The surface we were covering was a mostly helical patch on a bacterial nucleotidyltransferase, where a tryptophan, a phenylalanine and a loop tyrosine lay among charged and polar side chains. Our binder was a nanobody. Nothing here was measured: the structures were predicted, and each mutation's effect was inferred from them.

Here is the target: MTPDDDVPDLTAFESALSRLTDALAQSKSEWVRDASIQRFEFTIELAWKAVARFARREGIECVSPRQAFRAAFKLGWIEDDDVWLAMVEDRNFTSHTYNEGLAEQLYARLPRYQEAQSQLLERLRQLW

And here is the starting nanobody: QVKLEESGGGLVQAGGSLRLSCAASGRTSSLFLMGWFRQTPGKERELVAAIHWRSGYTHYADSVKGRFTISRDNAKSTVYLQMNSLKPEDTAVYYCAAVLPYSVDDYWGPGTQVTVSS

Structure prediction before any mutation:
């Protein structure tokens, strides 16, 4: 088997993160802000599932985002536990009653979140 | 995936009104955000109005506030733009756009021309 056969697929996570990165590079508008939040929520969904697949290879079962990122922290795949817990808190924003002030605050955090997710993606690639 | 189709564009004299419609088809049960953009030749598309599908919360460009109203009919998966007190500066191709969860890109219609004559 090639290395690709042993490596959990990161294509979906990479693609979603690339689109979030593109969205954050656009001039700000209410549309770009709200669409970027939705893309962020999608990237976190894919990130924790990717982590869960890598963690399973280490004998660790993760059934939630919190479990996955705690495992990633213990395994040295992420270094800033607080940022990842903040992302987990923020990941359900669009499932709640819309609040523009909270949307502005979350949008302001997205560049840091995108950077952290890029670092995780690079770390997971290096594992295989 | 969704497909978007605009209608209602045309030629109107300054001070007149038009109503644009955008019908969405496909996986419309998870629509998050819909809206209208407009573009004149040589310029980037600009947001005109947006509506959150579930909550009904709306945004408007400053240049259209008080003149344009966005609304939706959830049962028909359709968004509307009521454009009143039209000005020659409103002349543009108007594009419908949508955001769905778990999608990497926005969805766009082919556009409809609105022309406001002096």
């Amino acid at each position: 088997m090639t290395p690709d056969d042993d490596v959990p697929d990161l294509t979906a996570f990479e693609s979603a993160l690339s689109r979030l990165t593109d969205a954050l590079a656009q001039s700000k508008s209410e549309w770009v802000r709200d669409a970027s939040i939705q893309r962020f929520e999608f990237t976190i969904e894919l990130a924790w599932k990717a982590v869960a697949r890598f963690a399973r290879r280490e004998g660790i079962e993760c059934v939630s985002p919190r479990q996955a990122f705690r495992a990633a922290f213990k395994l040295g795949w992420i270094e800033d536990d607080d940022v990842w817990l903040a992302m987990v808190e923020d990941r359900n924003f669009t499932s709640h009653t819309y609040n523009e002030g909270l949307a502005e605050q979350l949008y302001a955090r997205l560049p840091r979140y995108q950077e952290a997710q890029s670092q995780l993606l690079e770390r997971l690639r290096q594992l295989w | 995936q969704v497909k978007l189709e605009e209608s209602g564009g045309g030629l109107v004299q300054a001070g007149g009104s038009l109503r644009l419609s955008c019908a969405a088809s496909g996986r419309t049960s998870s629509l998050f955000l819909m809206g209208w953009f407009r573009q004149t030749p040589g310029k980037e598309r600009e947001l005109v109005a947006a509506i959150h599908w579930r909550s009904g919360y709306t945004h408007y460009a400053d240049s259209v506030k008080g003149r344009f109203t966005i609304s939706r009919d959830n049962a028909k998966s359709t968004v509307y733009l009521q454009m009143n007190s039209l000005k020659p500066e409103d002349t543009a191709v108007y594009y419908c756009a949508a955001v769905l969860p778990y999608s990497v890109d926005d969805y766009w219609g082919p556009g409809t021309q609105v022309t406001v004559s002096s």

Numbering runs sequentially along each chain, with no antibody scheme applied. At the outset, the target's W31 was surrounded by the binder's L33, F37, L47, A50, A97, V99 and D106. The nanobody's CDR2 loop reached toward the target's Y98 and E100, while CDR3 lay across its R39 and F42. Each mutant was built on the best design so far, which I'll call the baseline, and compared with it.

We began in CDR3 with P101→R, which came out ahead in the prediction. The proline had only grazed the target's Q38, whereas arginine formed a salt bridge to the target's E41 and a hydrogen bond to its T94. The binder's neighbouring L100 also gained a backbone hydrogen bond to Q38. A long, positive side chain apparently suited this polar spot, and R101 joined the baseline.

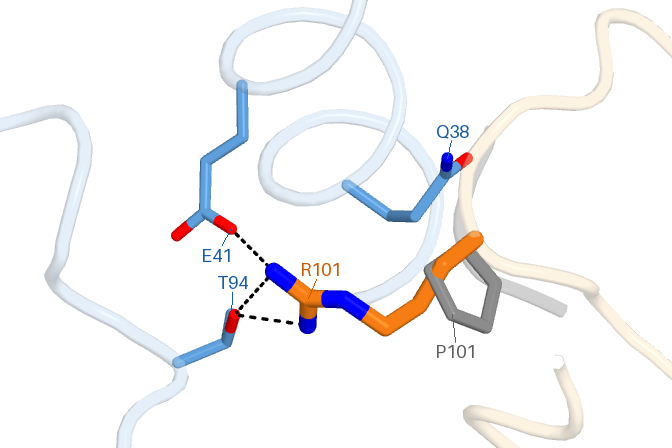
P101→R, with the old side chain in gray, the new one in orange, and the target's Q38, E41 and T94 in blue. Here and below, any dashes link polar atoms that lie close in one sampled model; only those that persist from model to model count as bonds in the text.

V99→I + S103→F + V104→L, all in CDR3, ranked worse. I99 kept the target's W31 and Q38 and added A35, L104 added packing against the target's S15 and a backbone hydrogen bond to R19, and F103 remained peripheral. So added contacts were no guarantee of progress. The extra bulk may have fitted poorly, though I can't single out one mutation.

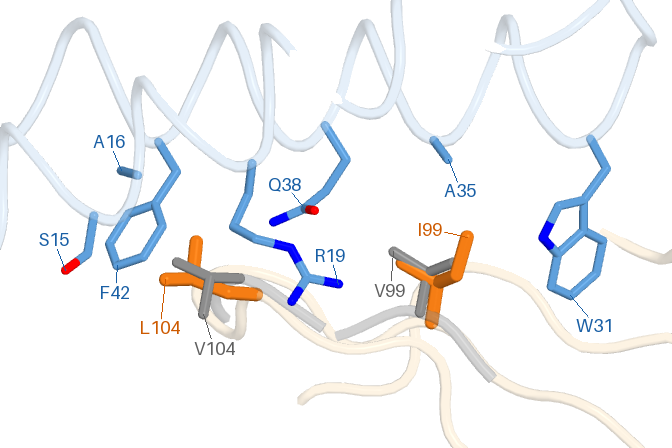
V104→L and V99→I among the target's S15, A16, R19, W31, A35, Q38 and F42.

F32→I + L33→M + H59→L, spanning CDR1 and CDR2, was predicted to be harmless but brought no gain, so the baseline stood. I32 gave up most of the phenylalanine's packing, L59 lost hydrogen bonds to the target's R33 and D34, and the binder's R101 lost its new partners. M33 still lay against the target's W31 and now reached D34. Perhaps that compensated, but the contacts don't really explain the tie.

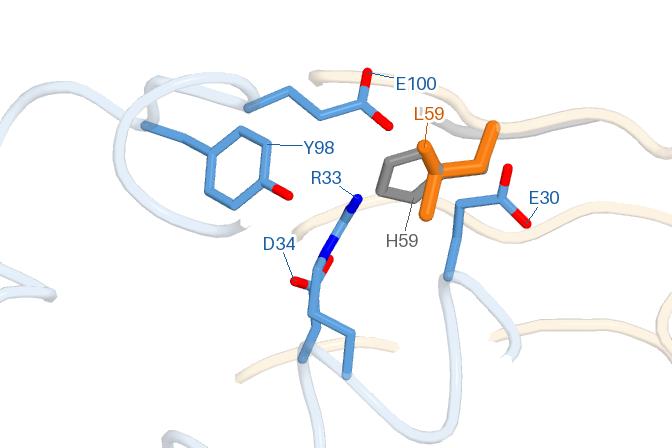
H59→L beside the target's E30, R33, D34, Y98 and E100.

With L33→S in CDR1, the design fell far behind in the prediction. Leucine had rested against the target's W31; with serine, the nanobody could not be placed reliably at all. Since methionine had been tolerated alongside other mutations, I'd infer that this position needed a sizeable hydrophobic side chain to cover the tryptophan ring.

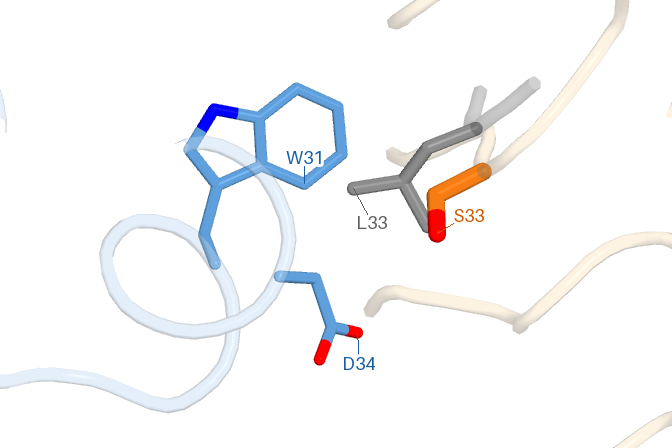
L33→S near the target's W31 and D34.

D106→P, toward the end of CDR3, was predicted to be harmful. The aspartate had accepted a hydrogen bond from the target's W31 and paired with its positively charged R39. Proline merely brushed R39. Losing the carboxylate was the likely cost, although proline could also have constrained the loop.

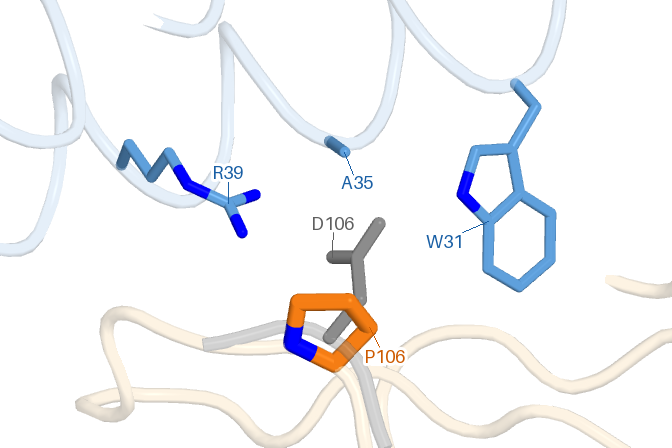
D106→P with the target's W31, A35 and R39.

Over in CDR2, Y57→N ranked below the baseline. Asparagine still sat against the target's Y98, but the tyrosine's hydrogen bond to the target's E100 was gone, presumably because the shorter side chain fell short of it. Elsewhere, the binder's H59 and R101 lost contacts, and new CDR3 backbone bonds to the target's Q38 did not make up the difference.

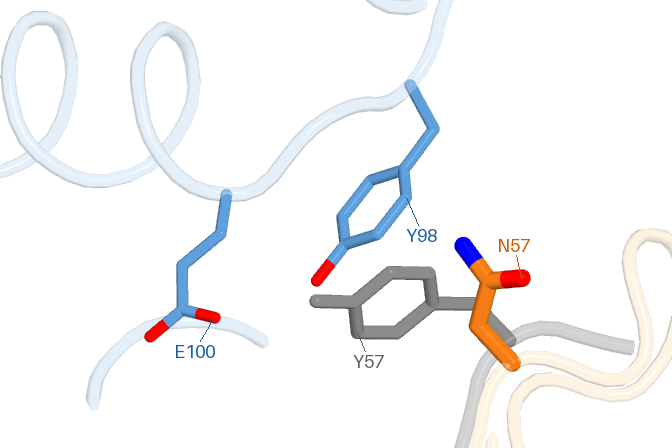
Y57→N facing the target's Y98 and E100.

Nearby, H59→R came out behind. Histidine had hydrogen-bonded to the target's R33 and D34; arginine exchanged those bonds for salt bridges to E30 and E100. That sounds like a fair trade, but the binder's L47 also came off the target's W31. Leucine had lost the same hydrogen bonds in a mutant that held level, so arginine's length or charge may have been the trouble.

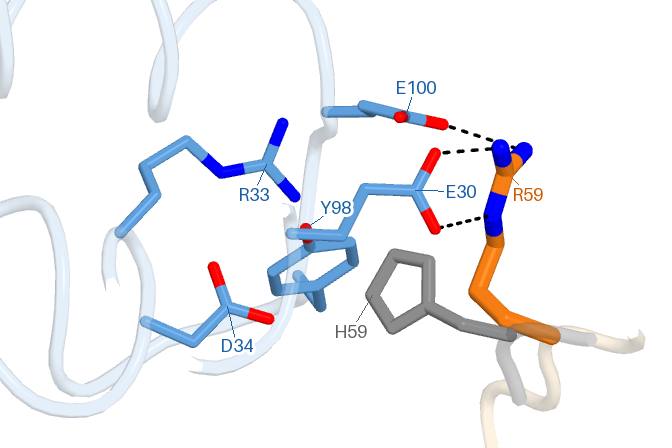
H59→R amid the target's E30, R33, D34, Y98 and E100.

At the base of CDR3, A98→E ranked far worse. Alanine had made only glancing contact with the target's W31, and the mutant had no dependable binding arrangement to inspect. My guess is that a larger, charged side chain disturbed the part of the nanobody that supported the hydrophobic pocket.

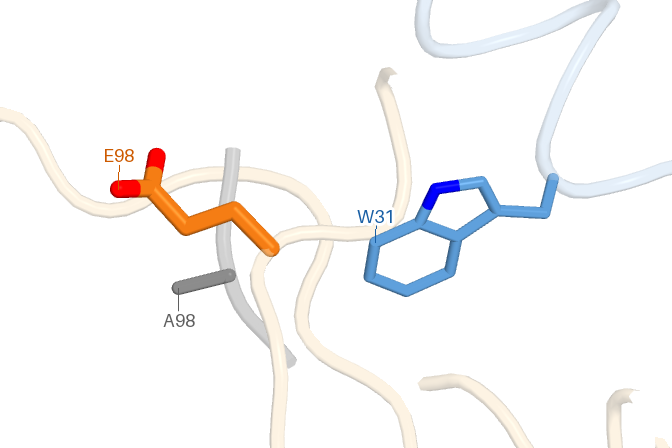
A98→E, superimposed on the baseline's pose, near the target's W31.

Back in CDR2, the prediction for Y57→L was that it did harm. Leucine, like asparagine, stayed against the target's Y98 without bonding to E100, and the binder's F32 and R101 both let go of the target's T94. Hydrophobic contact alone seemed a poor substitute for an aromatic ring tipped with a hydroxyl.

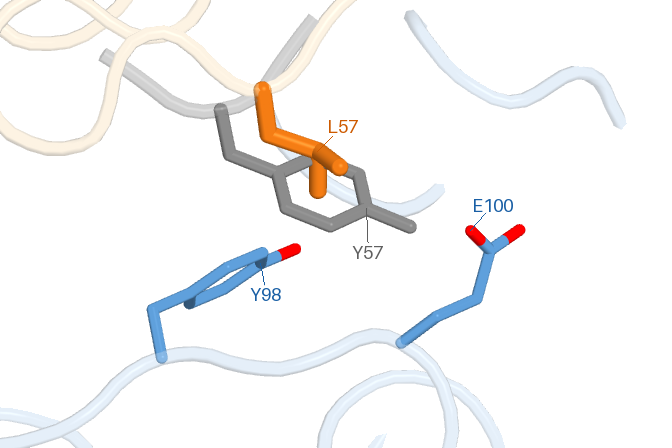
Y57→L next to the target's Y98 and E100.

R54→G + Y57→S + D106→E, across CDR2 and CDR3, finished behind the baseline. Position 54 went from no stable contact to skimming the target's S95. S57 lost the hydrogen bond to the target's E100, and the longer E106 kept its bond to the target's W31 but missed the salt bridge to R39. Both losses echoed earlier mutants, though their shares couldn't be separated.

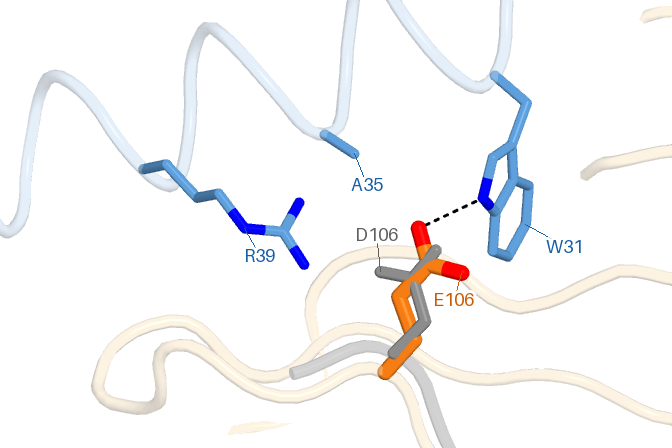
D106→E alongside the target's W31, A35 and R39.

V99→M, in CDR3, was predicted to be very harmful. Valine had fitted against the target's W31 and Q38, whereas methionine lay on A35 instead, and the binder's D106 lost its hydrogen bond to W31. It looked as though the longer side chain had unsettled the snug arrangement around the tryptophan.

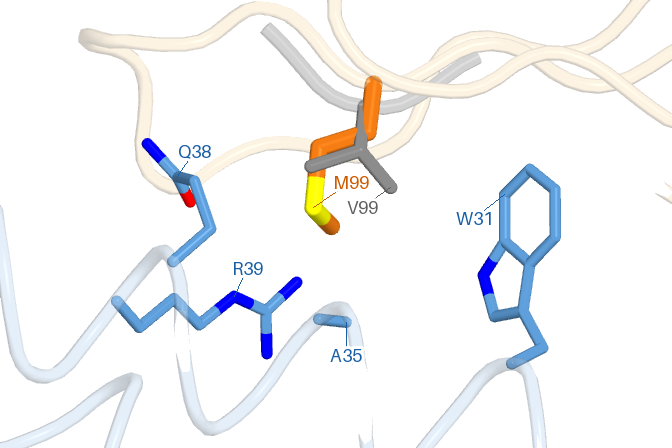
V99→M among the target's W31, A35, Q38 and R39.

G35→F, at the end of CDR1, came out far behind. The glycine had lain just within reach of the target's W31, and with phenylalanine no trustworthy complex emerged. Glycine has no side chain, so it probably left room for the tryptophan, room that a phenyl ring would have filled.

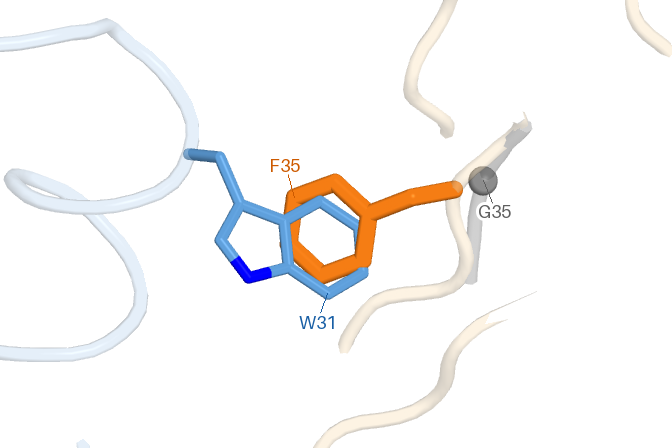
G35→F, overlaid on the baseline's pose, with the target's W31.

S55→G + V99→Y + S103→K, in CDR2 and CDR3, ranked much worse. G55 and K103 lost the faint contacts the serines had made. Y99 lay against the target's A35, Q38 and R39 but left W31, and the binder's L100 and R101 lost their links to the target's Q38 and E41, respectively. Given the methionine result, I suspect bulk at 99, though the other mutations may have contributed.

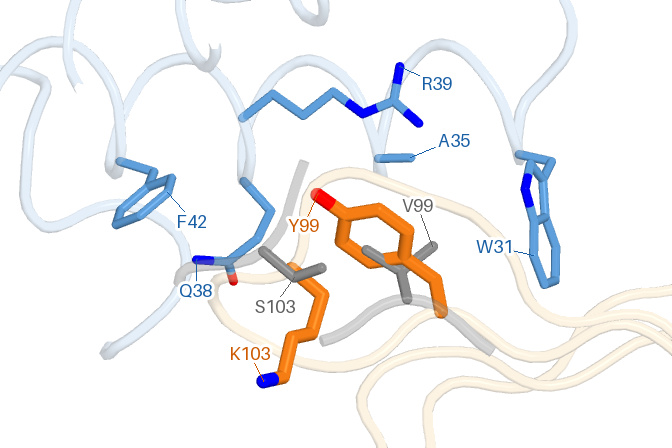
V99→Y and S103→K with the target's W31, A35, Q38, R39 and F42.

Y102→R, in CDR3, was predicted to be helpful. Tyrosine had leaned on the target's F42; arginine preserved that contact and added a salt bridge to the target's E45. Its long chain and charged tip plausibly suited a spot with an aromatic ring beside an acid. Although the binder's H59 shed some contacts, R102 was carried forward with R101.

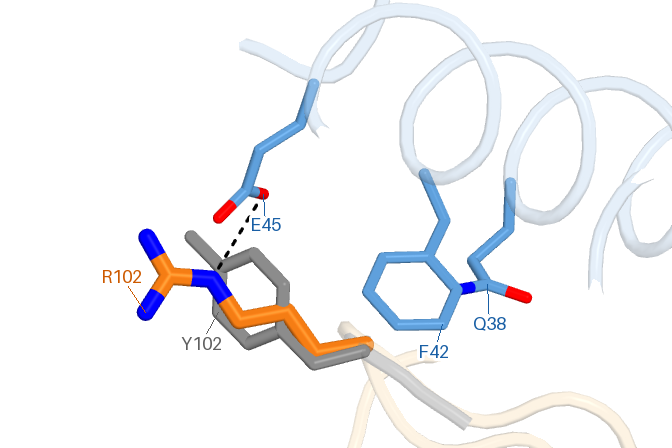
Y102→R beside the target's Q38, F42 and E45.

On that baseline, R54→K + S55→D + S103→D ranked better. In CDR2, where R54 had lacked a stable partner and S55 had made only light contact, K54 and D55 hydrogen-bonded to the backbone of the target's S95 and Y98, respectively. D103 stayed peripheral in CDR3, and the binder's V99 gained contact with the target's A35. The new bonds offered a plausible explanation, but no mutation was tested alone, and all three were kept.

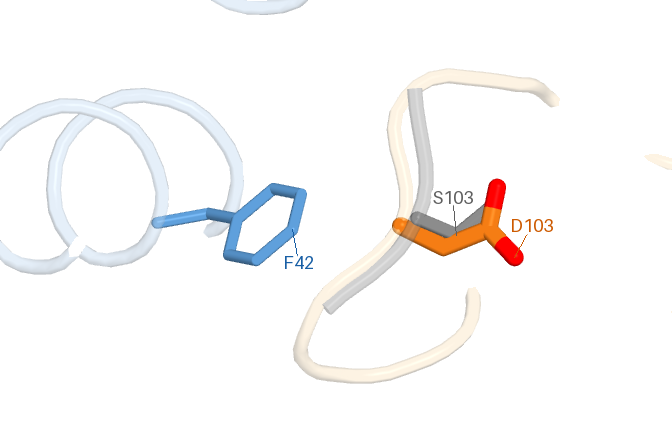
S103→D near the target's F42.

That gave the best design overall, R54→K + S55→D + P101→R + Y102→R + S103→D, which ranked far better than the start and had a confidently predicted interface.

Here is its sequence: QVKLEESGGGLVQAGGSLRLSCAASGRTSSLFLMGWFRQTPGKERELVAAIHWKDGYTHYADSVKGRFTISRDNAKSTVYLQMNSLKPEDTAVYYCAAVLRRDVDDYWGPGTQVTVSS

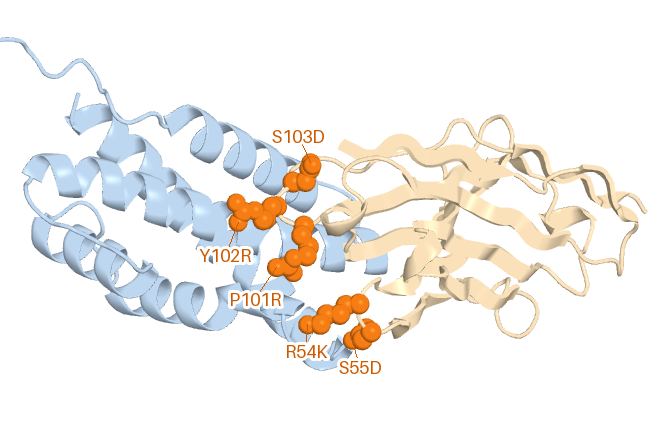
The whole final complex, with the target in pale blue, the binder in pale orange, and side chains that differ from the start as orange spheres.

So what did this target want from a binder? Above all, the predictions favored a close-fitting hydrophobic pocket for its W31, lined by the binder's L33, F37, L47, A50, A97 and V99, with tiny residues at 35 and 98. Around that pocket, they favored aspartate at 106 to bridge the target's W31 and R39, and tyrosine at 57 to meet its Y98 and E100. The binder's H52 and H59 bonded to the target's D34, and its V104 rested on the target's A16, R19 and F42.

The predicted gains came at the polar rim. Arginine was favored at binder position 101, which in the final model kept its bond to the target's T94 though not the salt bridge to E41, and at 102, facing the target's F42 and E45. The binder's K54, D55 and D103 were favored as a group. What the predictions advised against in the binder was a small polar residue at 33, bulk at 35 or 99, glutamate at 98, arginine at 59, and giving up the side chains of Y57 or D106.